Designing a minibinder for the GAF domain of sll0041

The surface this binder covered was a mostly helical patch on the GAF domain of sll0041, a putative methyl-accepting chemotaxis protein from Synechocystis sp. Stretches from both ends of the domain met there, presenting leucines and phenylalanines among polar and charged side chains.

Target sequence: EIQGVIQKNLDQARALFGCERLVFYYHPRYQPEAMVVQALDLTTQGLIDSKDPHPWGQEDMPSQIVAINDTSGASISNPHRQWLEQHQVKASLTVPLHRDNYPLGLLMAHHCQRPHQWEMRERQFLQQLTEELQTTL

Starting binder, 65 residues: MSRLGIFEIRKNDDNTYEYIFGLPDGSKITVFAERSGDDEDRRVTLEGESELPISIRVLARVLLQ

The predicted pose of the binder on its target:
Amino acid sequence: EIQGVIQKNLDQARALFGCERLVFYYHPRYQPEAMVVQALDLTTQGLIDSKDPHPWGQEDMPSQIVAINDTSGASISNPHRQWLEQHQVKASLTVPLHRDNYPLGLLMAHHCQRPHQWEMRERQFLQQLTEELQTTL
Amino acid sequence: MSRLGIFEIRKNDDNTYEYIFGLPDGSKITVFAERSGDDEDRRVTLEGESELPISIRVLARVLLQ
């Protein structure tokens, strides 16, 4: 099934990428519920609850990849900060999913123990991974 | 503690590479790649690409660019 295929790809991608949590959040506007698939390393706890949607699902989604190296100092809205704190996110790299400029969801990579400097190859990897996963849908 | 990929690279000649990726279950995937073109128009060709997992295809291309 499609959700199982995404799960397998996320598990492998997370391990190769080396982040603590990788989240595929897919919620096109015509579907009643979001599909949330996530991969965690062995030490990470706290699954992201599909009933607690990412603030960008309630607000305008970004049009480009967004890197937050240290969430404690980021210039973000209070709801976004609270969501990050609730899920223990210390660094976040987020790629928007879209089709013909319509937002479909997010692919998010998280570090939860400490801040992380997102390098160019990491951003390229997540961007290209998002494009490949999107074509699988 | 995070890093991009778990791998070993062996360069066979100027344009061909053998990538060995270690997966979490202890298995390994070997990818043979050819890199051609100038710095401005670099091309990467992976042997057997359609049979590779998405994450491995993406990682190999990112590392060779």

At the start, the binder's helix lay across target Leu16, Phe125 and Glu132, while a loop near its N-terminus reached target Phe17. Each mutant was built from the best design so far, the incumbent, and compared with it. All structures and binding effects here were computed, and it would take experiments to confirm them.

The first mutant changed binder Met1 to Leu and ranked about the same. Neither side chain made steady contact with the target from this end of the chain, and the starting design stayed.

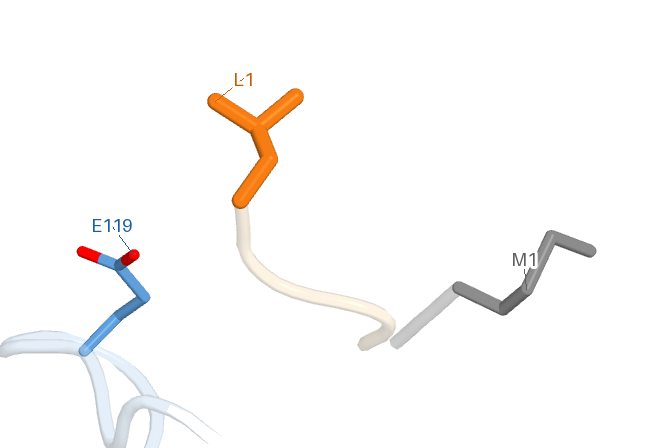
Met1 to Leu near target Glu119, with the old binder overlaid on the new pose, the old side chain gray, the new one orange and the target blue. Each close-up shows one of several predicted models, with close polar atoms joined by dashes; only those that persist from model to model count as bonds in the text.

Changing binder Ser2 to Arg and Ser55 to Lys was predicted to be highly damaging. Loop residue Ser2 had only grazed target Glu122, while Ser55 in the helix had rested against target Ala13. The mutant could not be placed reliably. A long, charged lysine may have fitted poorly in the serine's spot, though either edit could have been responsible.

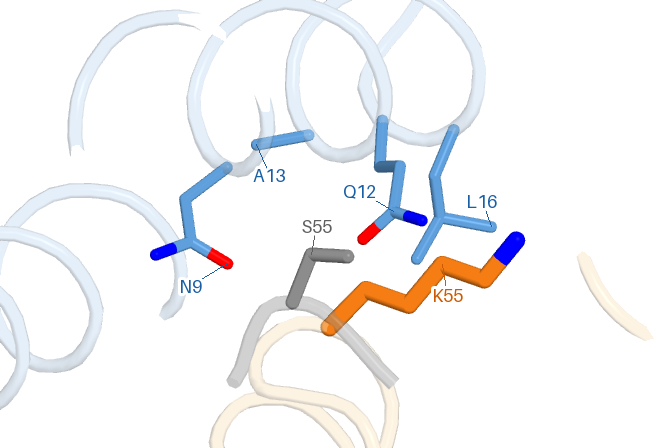
Ser55 to Lys, with target Asn9, Gln12, Ala13 and Leu16.

With binder Arg3 to Asn and Arg43 to Thr, the modelled interaction was essentially unchanged, and neither edit was kept. Position 3 brushed the target around Leu16 and Phe17 before and after, and position 43, on a strand, had no lasting contact.

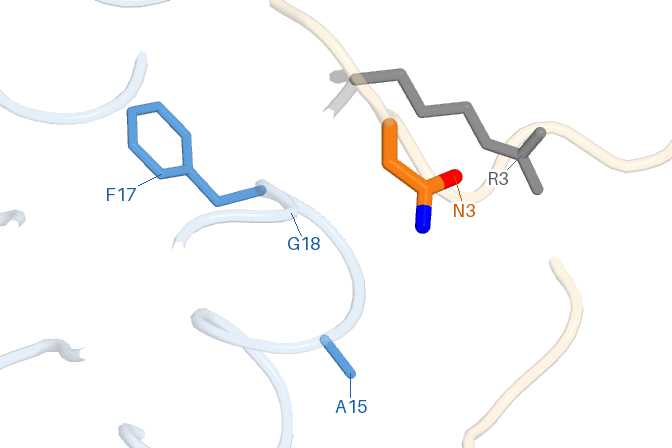
Arg3 to Asn, with target Ala15, Phe17 and Gly18.

In the binder's helix, Val58 to Thr and Leu59 to Val were predicted to impair binding. Val58 had nestled against target Phe125, Gln128, Leu129 and Glu132, and Leu59 against target Leu16 and Phe125. No dependable binding arrangement emerged. Possible causes included a hydroxyl in largely greasy surroundings and a shorter, beta-branched residue at 59, a shape helices tend to disfavor.

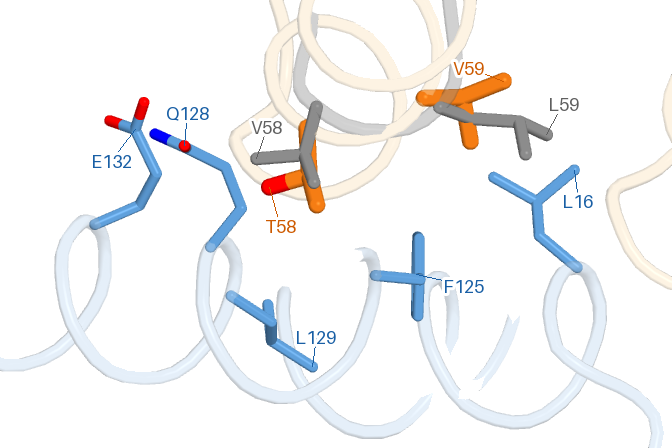
Val58 to Thr and Leu59 to Val, with target Leu16, Phe125, Gln128, Leu129 and Glu132.

Binder Leu4 to Phe came with Leu59 to Ala, and the modelled interface improved. Phe4 kept the loop's contacts with target Phe17, Arg121 and Phe125 and added a backbone hydrogen bond to target Leu16. Ala59 still met target Phe125 but no longer reached Leu16, and binder Val58 lost target Leu129. The larger ring and smaller helix residue may have complemented each other around Phe125, but neither was tested alone. This became the incumbent.

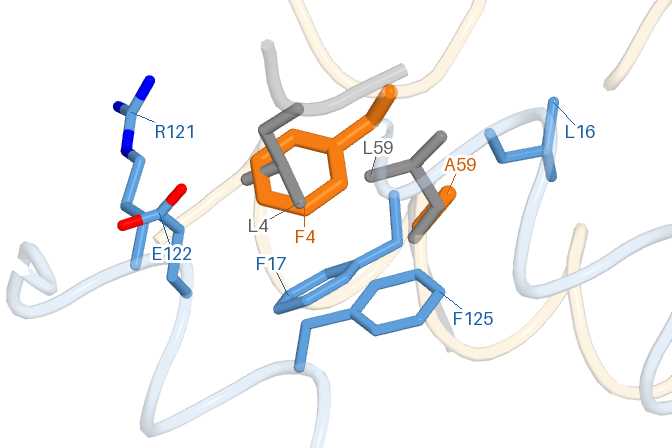
Leu4 to Phe and Leu59 to Ala, with target Leu16, Phe17, Arg121 and Phe125.

Binder Ser55 to Pro made the modelled interaction stronger. Serine had lain against target Gln12 and Ala13, and proline reached Asn9 as well. Binder Ser2 gained a hydrogen bond to target Glu119, and Val58 recovered target Leu129. Proline often suits the beginning of a helix, so it may have steadied the backbone while adding a compact nonpolar surface. The edit was carried forward.

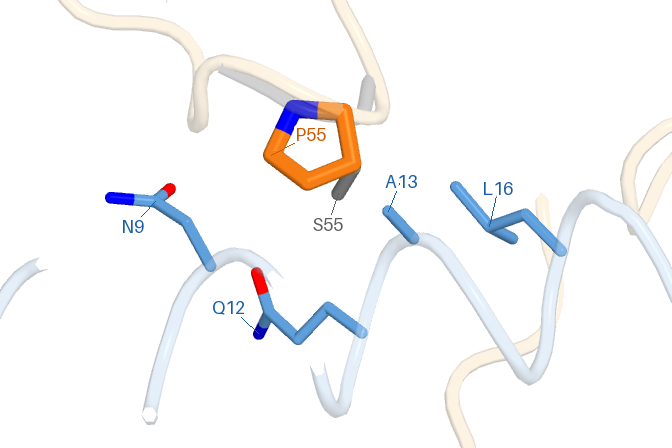
Ser55 to Pro, with target Asn9, Gln12, Ala13 and Leu16.

A mutant pairing binder Met1 to Leu with Gly22 to Pro ranked lower. Met1 had skimmed target Glu119 and Arg121, and strand residue Gly22 had skimmed target Leu16, but neither replacement held a contact. Binder Phe4 and Phe21 gained packing against target Leu16, while Ser2 lost its hydrogen bond and Phe4 lost touch with target Glu122. These mixed changes pointed to no single cause.

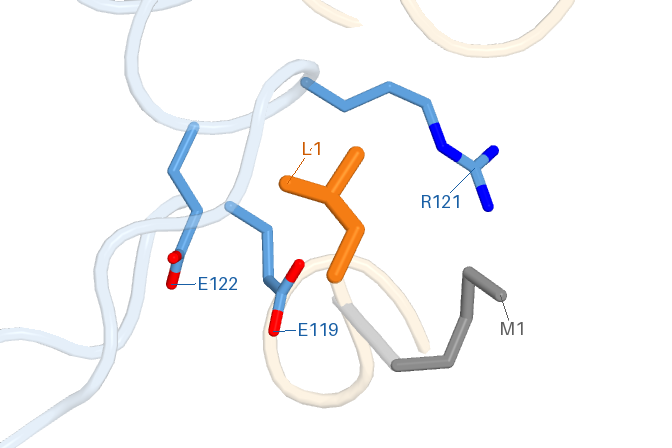
Met1 to Leu, with target Glu119, Arg121 and Glu122.

Together, binder Arg3 to Asn, Arg42 to Asp and Ile54 to Ala weakened the modelled interaction. Loop positions 3 and 42 had no steady hold on the target. In the helix, Ile54 had spanned target Asn9 and Glu132, whereas alanine reached only Glu132. The Ser2 hydrogen bond and Val58's contact with target Leu129 also disappeared. Lost packing was a plausible cause, but the loop edits could not be excluded.

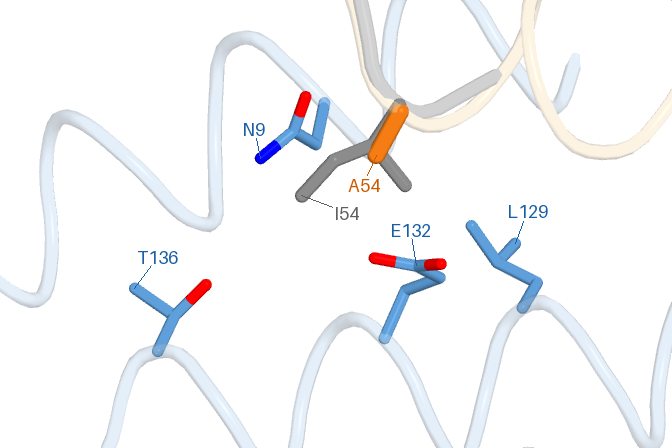
Ile54 to Ala, with target Asn9, Leu129, Glu132 and Thr136.

On its own, binder Arg3 to Asn was predicted to be tolerated, with no real change, and the incumbent stayed. Neither residue engaged the target. Binder Ser2 again lost its hydrogen bond to target Glu119, which suggested that this bond mattered little.

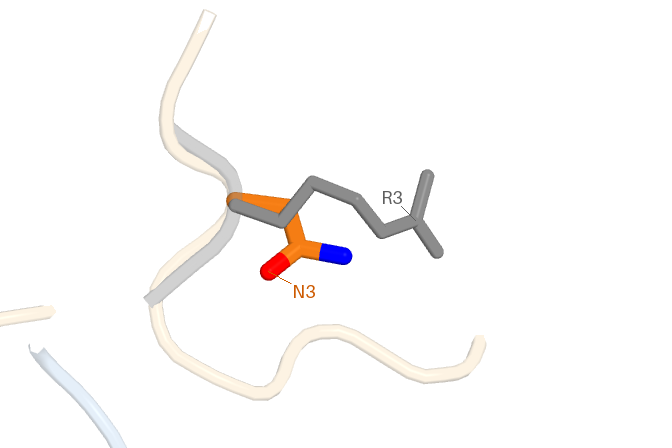
Arg3 to Asn, with no target residue close enough to draw.

When binder Ile56 to Arg was combined with Val62 to Ala, the modelled interface deteriorated sharply. Ile56 had leaned on target Leu16, and Val62 on target Arg121, Gln124 and Phe125. The mutant's position on the target was uncertain. Placing a charge beside leucine, shrinking the helix's cover over phenylalanine, or both might have been the cause.

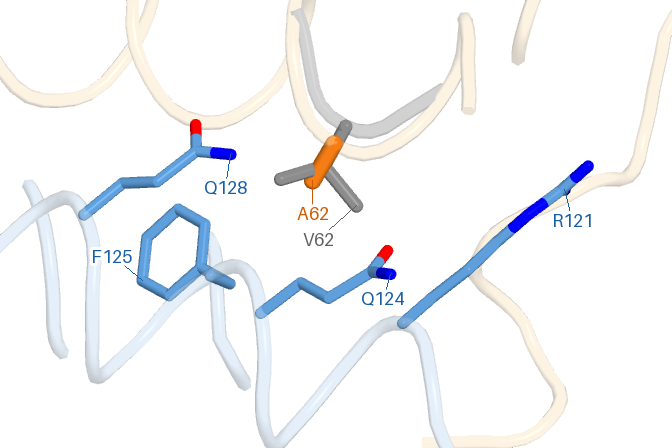
Val62 to Ala, with target Arg121, Gln124, Phe125 and Gln128.

The binder edits Arg3 to Asn, Asp13 to Ser and Gly22 to Pro left the ranking about level and were not kept. Asn3 grazed target Arg121, loop position 13 stayed out of contact, and Pro22 lost glycine's light touch on target Leu16. New contacts from binder Met1 and Ser2 to target Arg121 may have offset losses such as binder Pro24's contact with target Ala15.

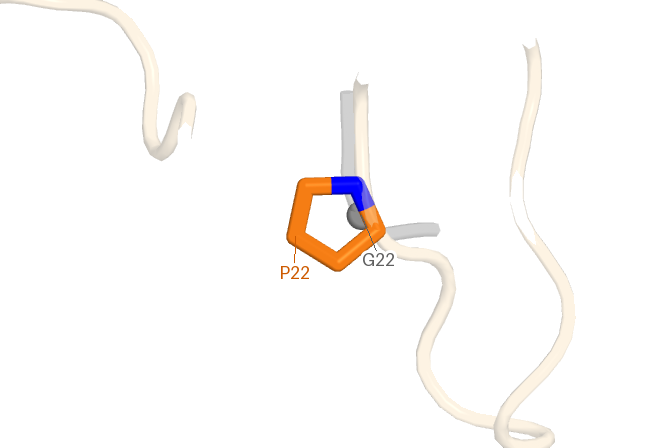
Gly22 to Pro, with no target residue near enough to show.

Binder Pro55 to Thr was predicted to be damaging. Threonine kept target Gln12 and Ala13 and even hydrogen-bonded to Gln12, but gave up Asn9, while binder Ile56 lost its packing against target Leu16. The new bond apparently could not make up for proline's shape or rigidity.

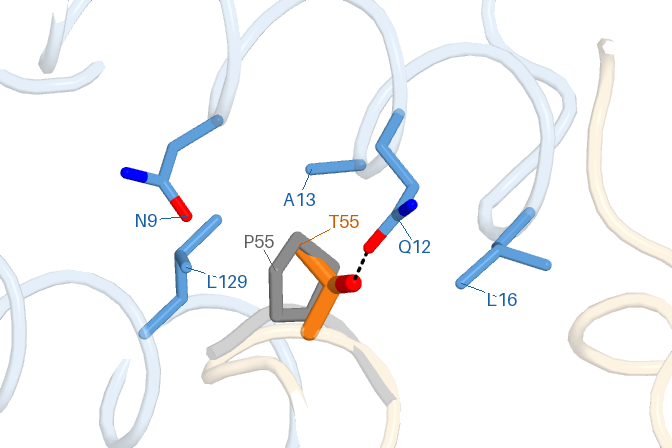
Pro55 to Thr, with target Asn9, Gln12, Ala13, Leu16 and Leu129.

Changing binder Met1 to Leu, Tyr17 to Arg and Ile56 to Val was predicted to be advantageous. Leu1 skimmed the target as methionine had, strand position 17 made no steady contact, and Val56 touched target Leu16 more lightly than isoleucine, so the edited sites did not explain the gain. Elsewhere, binder Pro24 reached target Gln12, and the backbone of binder Leu63 hydrogen-bonded to target Arg121. All three edits entered the incumbent, with no way to divide the credit.

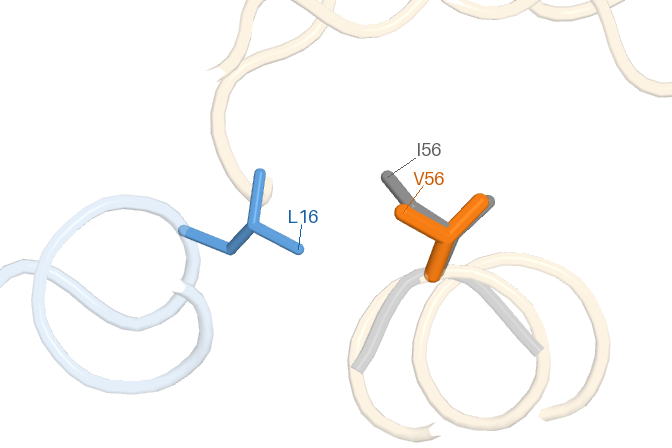
Ile56 to Val, with target Leu16.

With binder Phe4 to Leu, Phe21 to Leu and Arg61 to Ala, the modelled interaction got weaker. Leu4 settled on target Leu16, leaving Phe17, Arg121 and Phe125. Strand position 21 lost a faint contact with target Leu16, and Ala61 removed a salt bridge from the helix to target Glu132. New backbone hydrogen bonds from binder Leu1 to target Leu16 and Phe17 apparently did not compensate.

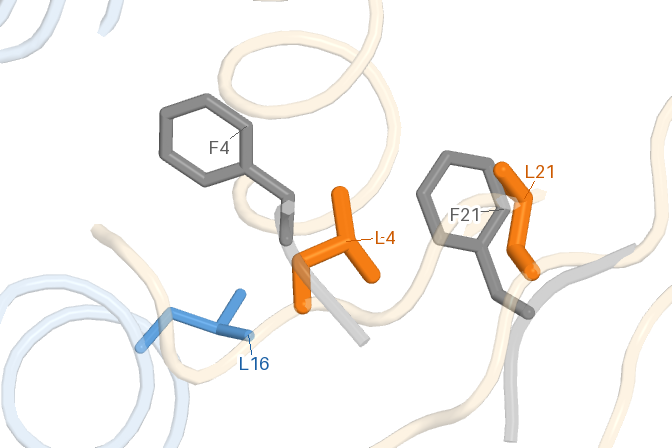
Phe4 to Leu and Phe21 to Leu near target Leu16, with the old binder overlaid on the new pose.

Binder Phe4 to Leu, Pro55 to Ser and Ala59 to Leu restored three starting residues, and the mutant ranked lower. Leu59 regained target Leu16, but Leu4 made only glancing contacts, Ser55 lost target Asn9, and binder Arg61 lost its salt bridge. This agreed with the earlier predicted gains at these positions.

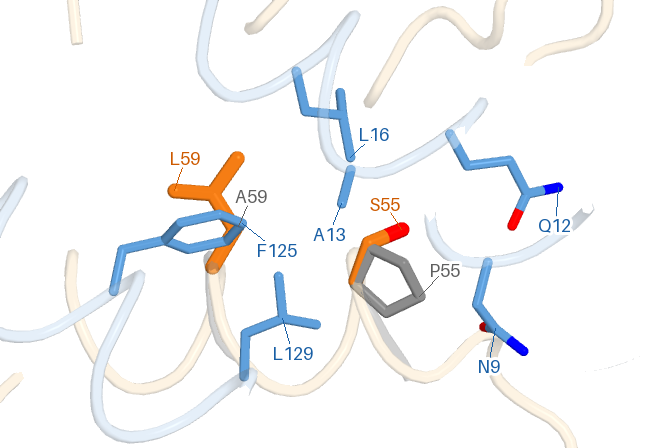
Pro55 to Ser and Ala59 to Leu, with target Asn9, Gln12, Ala13, Leu16 and Phe125.

Binder Arg42 to Asp, alone, was predicted to impair binding severely. Neither residue made steady target contact from this loop. Binder Leu63 lost its backbone hydrogen bond to target Arg121 and Phe4 picked up target Glu122, which hardly explained so large a drop. The charge reversal may have acted through the binder's fold or longer-range electrostatics.

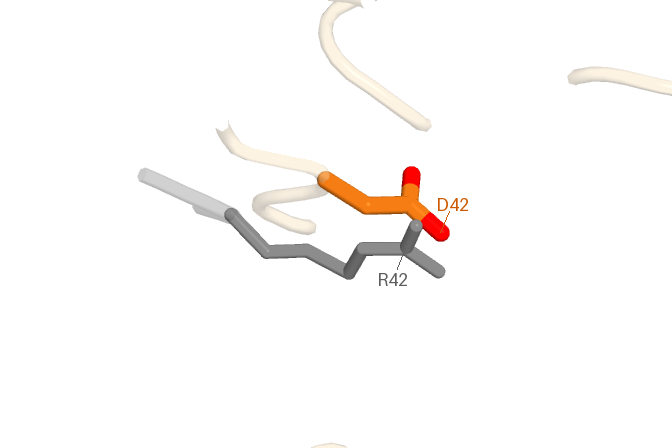
Arg42 to Asp, with the old binder overlaid on the new pose and no target residue close enough to draw.

The best design overall carried Met1 to Leu, Leu4 to Phe, Tyr17 to Arg, Ser55 to Pro, Ile56 to Val and Leu59 to Ala. It ranked far higher than the start, and its interface was predicted with confidence.

Final binder: LSRFGIFEIRKNDDNTREYIFGLPDGSKITVFAERSGDDEDRRVTLEGESELPIPVRVAARVLLQ

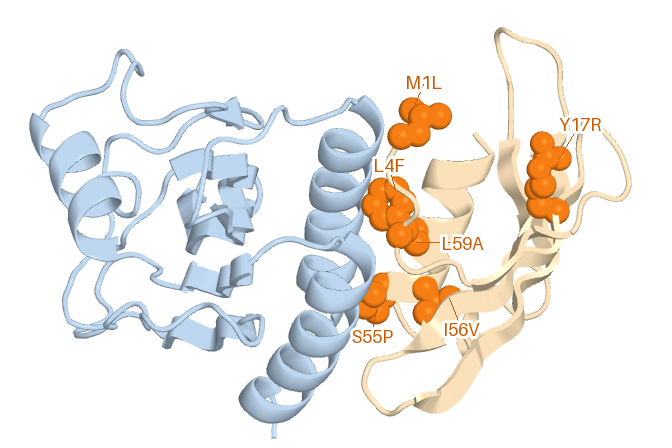
The final complex, with the target pale blue, the binder pale orange and side chains that differ from the start as orange spheres.

For this target, the predictions favored a nonpolar cluster around its Phe125, made of an aromatic ring at binder position 4, a small alanine at 59 and valines at 58 and 62. Against target Asn9, Gln12 and Ala13, they preferred proline at binder position 55 to serine or threonine, the most cleanly isolated preference, with Ile54 and Pro24 packing nearby. Polar contacts completed the modelled interface: binder Arg57 and Arg61 formed salt bridges with target Glu132, and the Leu63 backbone hydrogen-bonded to target Arg121.

The predictions argued against aspartate at binder position 42, despite its lack of steady target contact. More tentatively, since these edits came in combinations, they also disfavored long charged residues at 55 or 56, threonine at 58 with valine at 59, and trimming 54, 61 or 62 to alanine.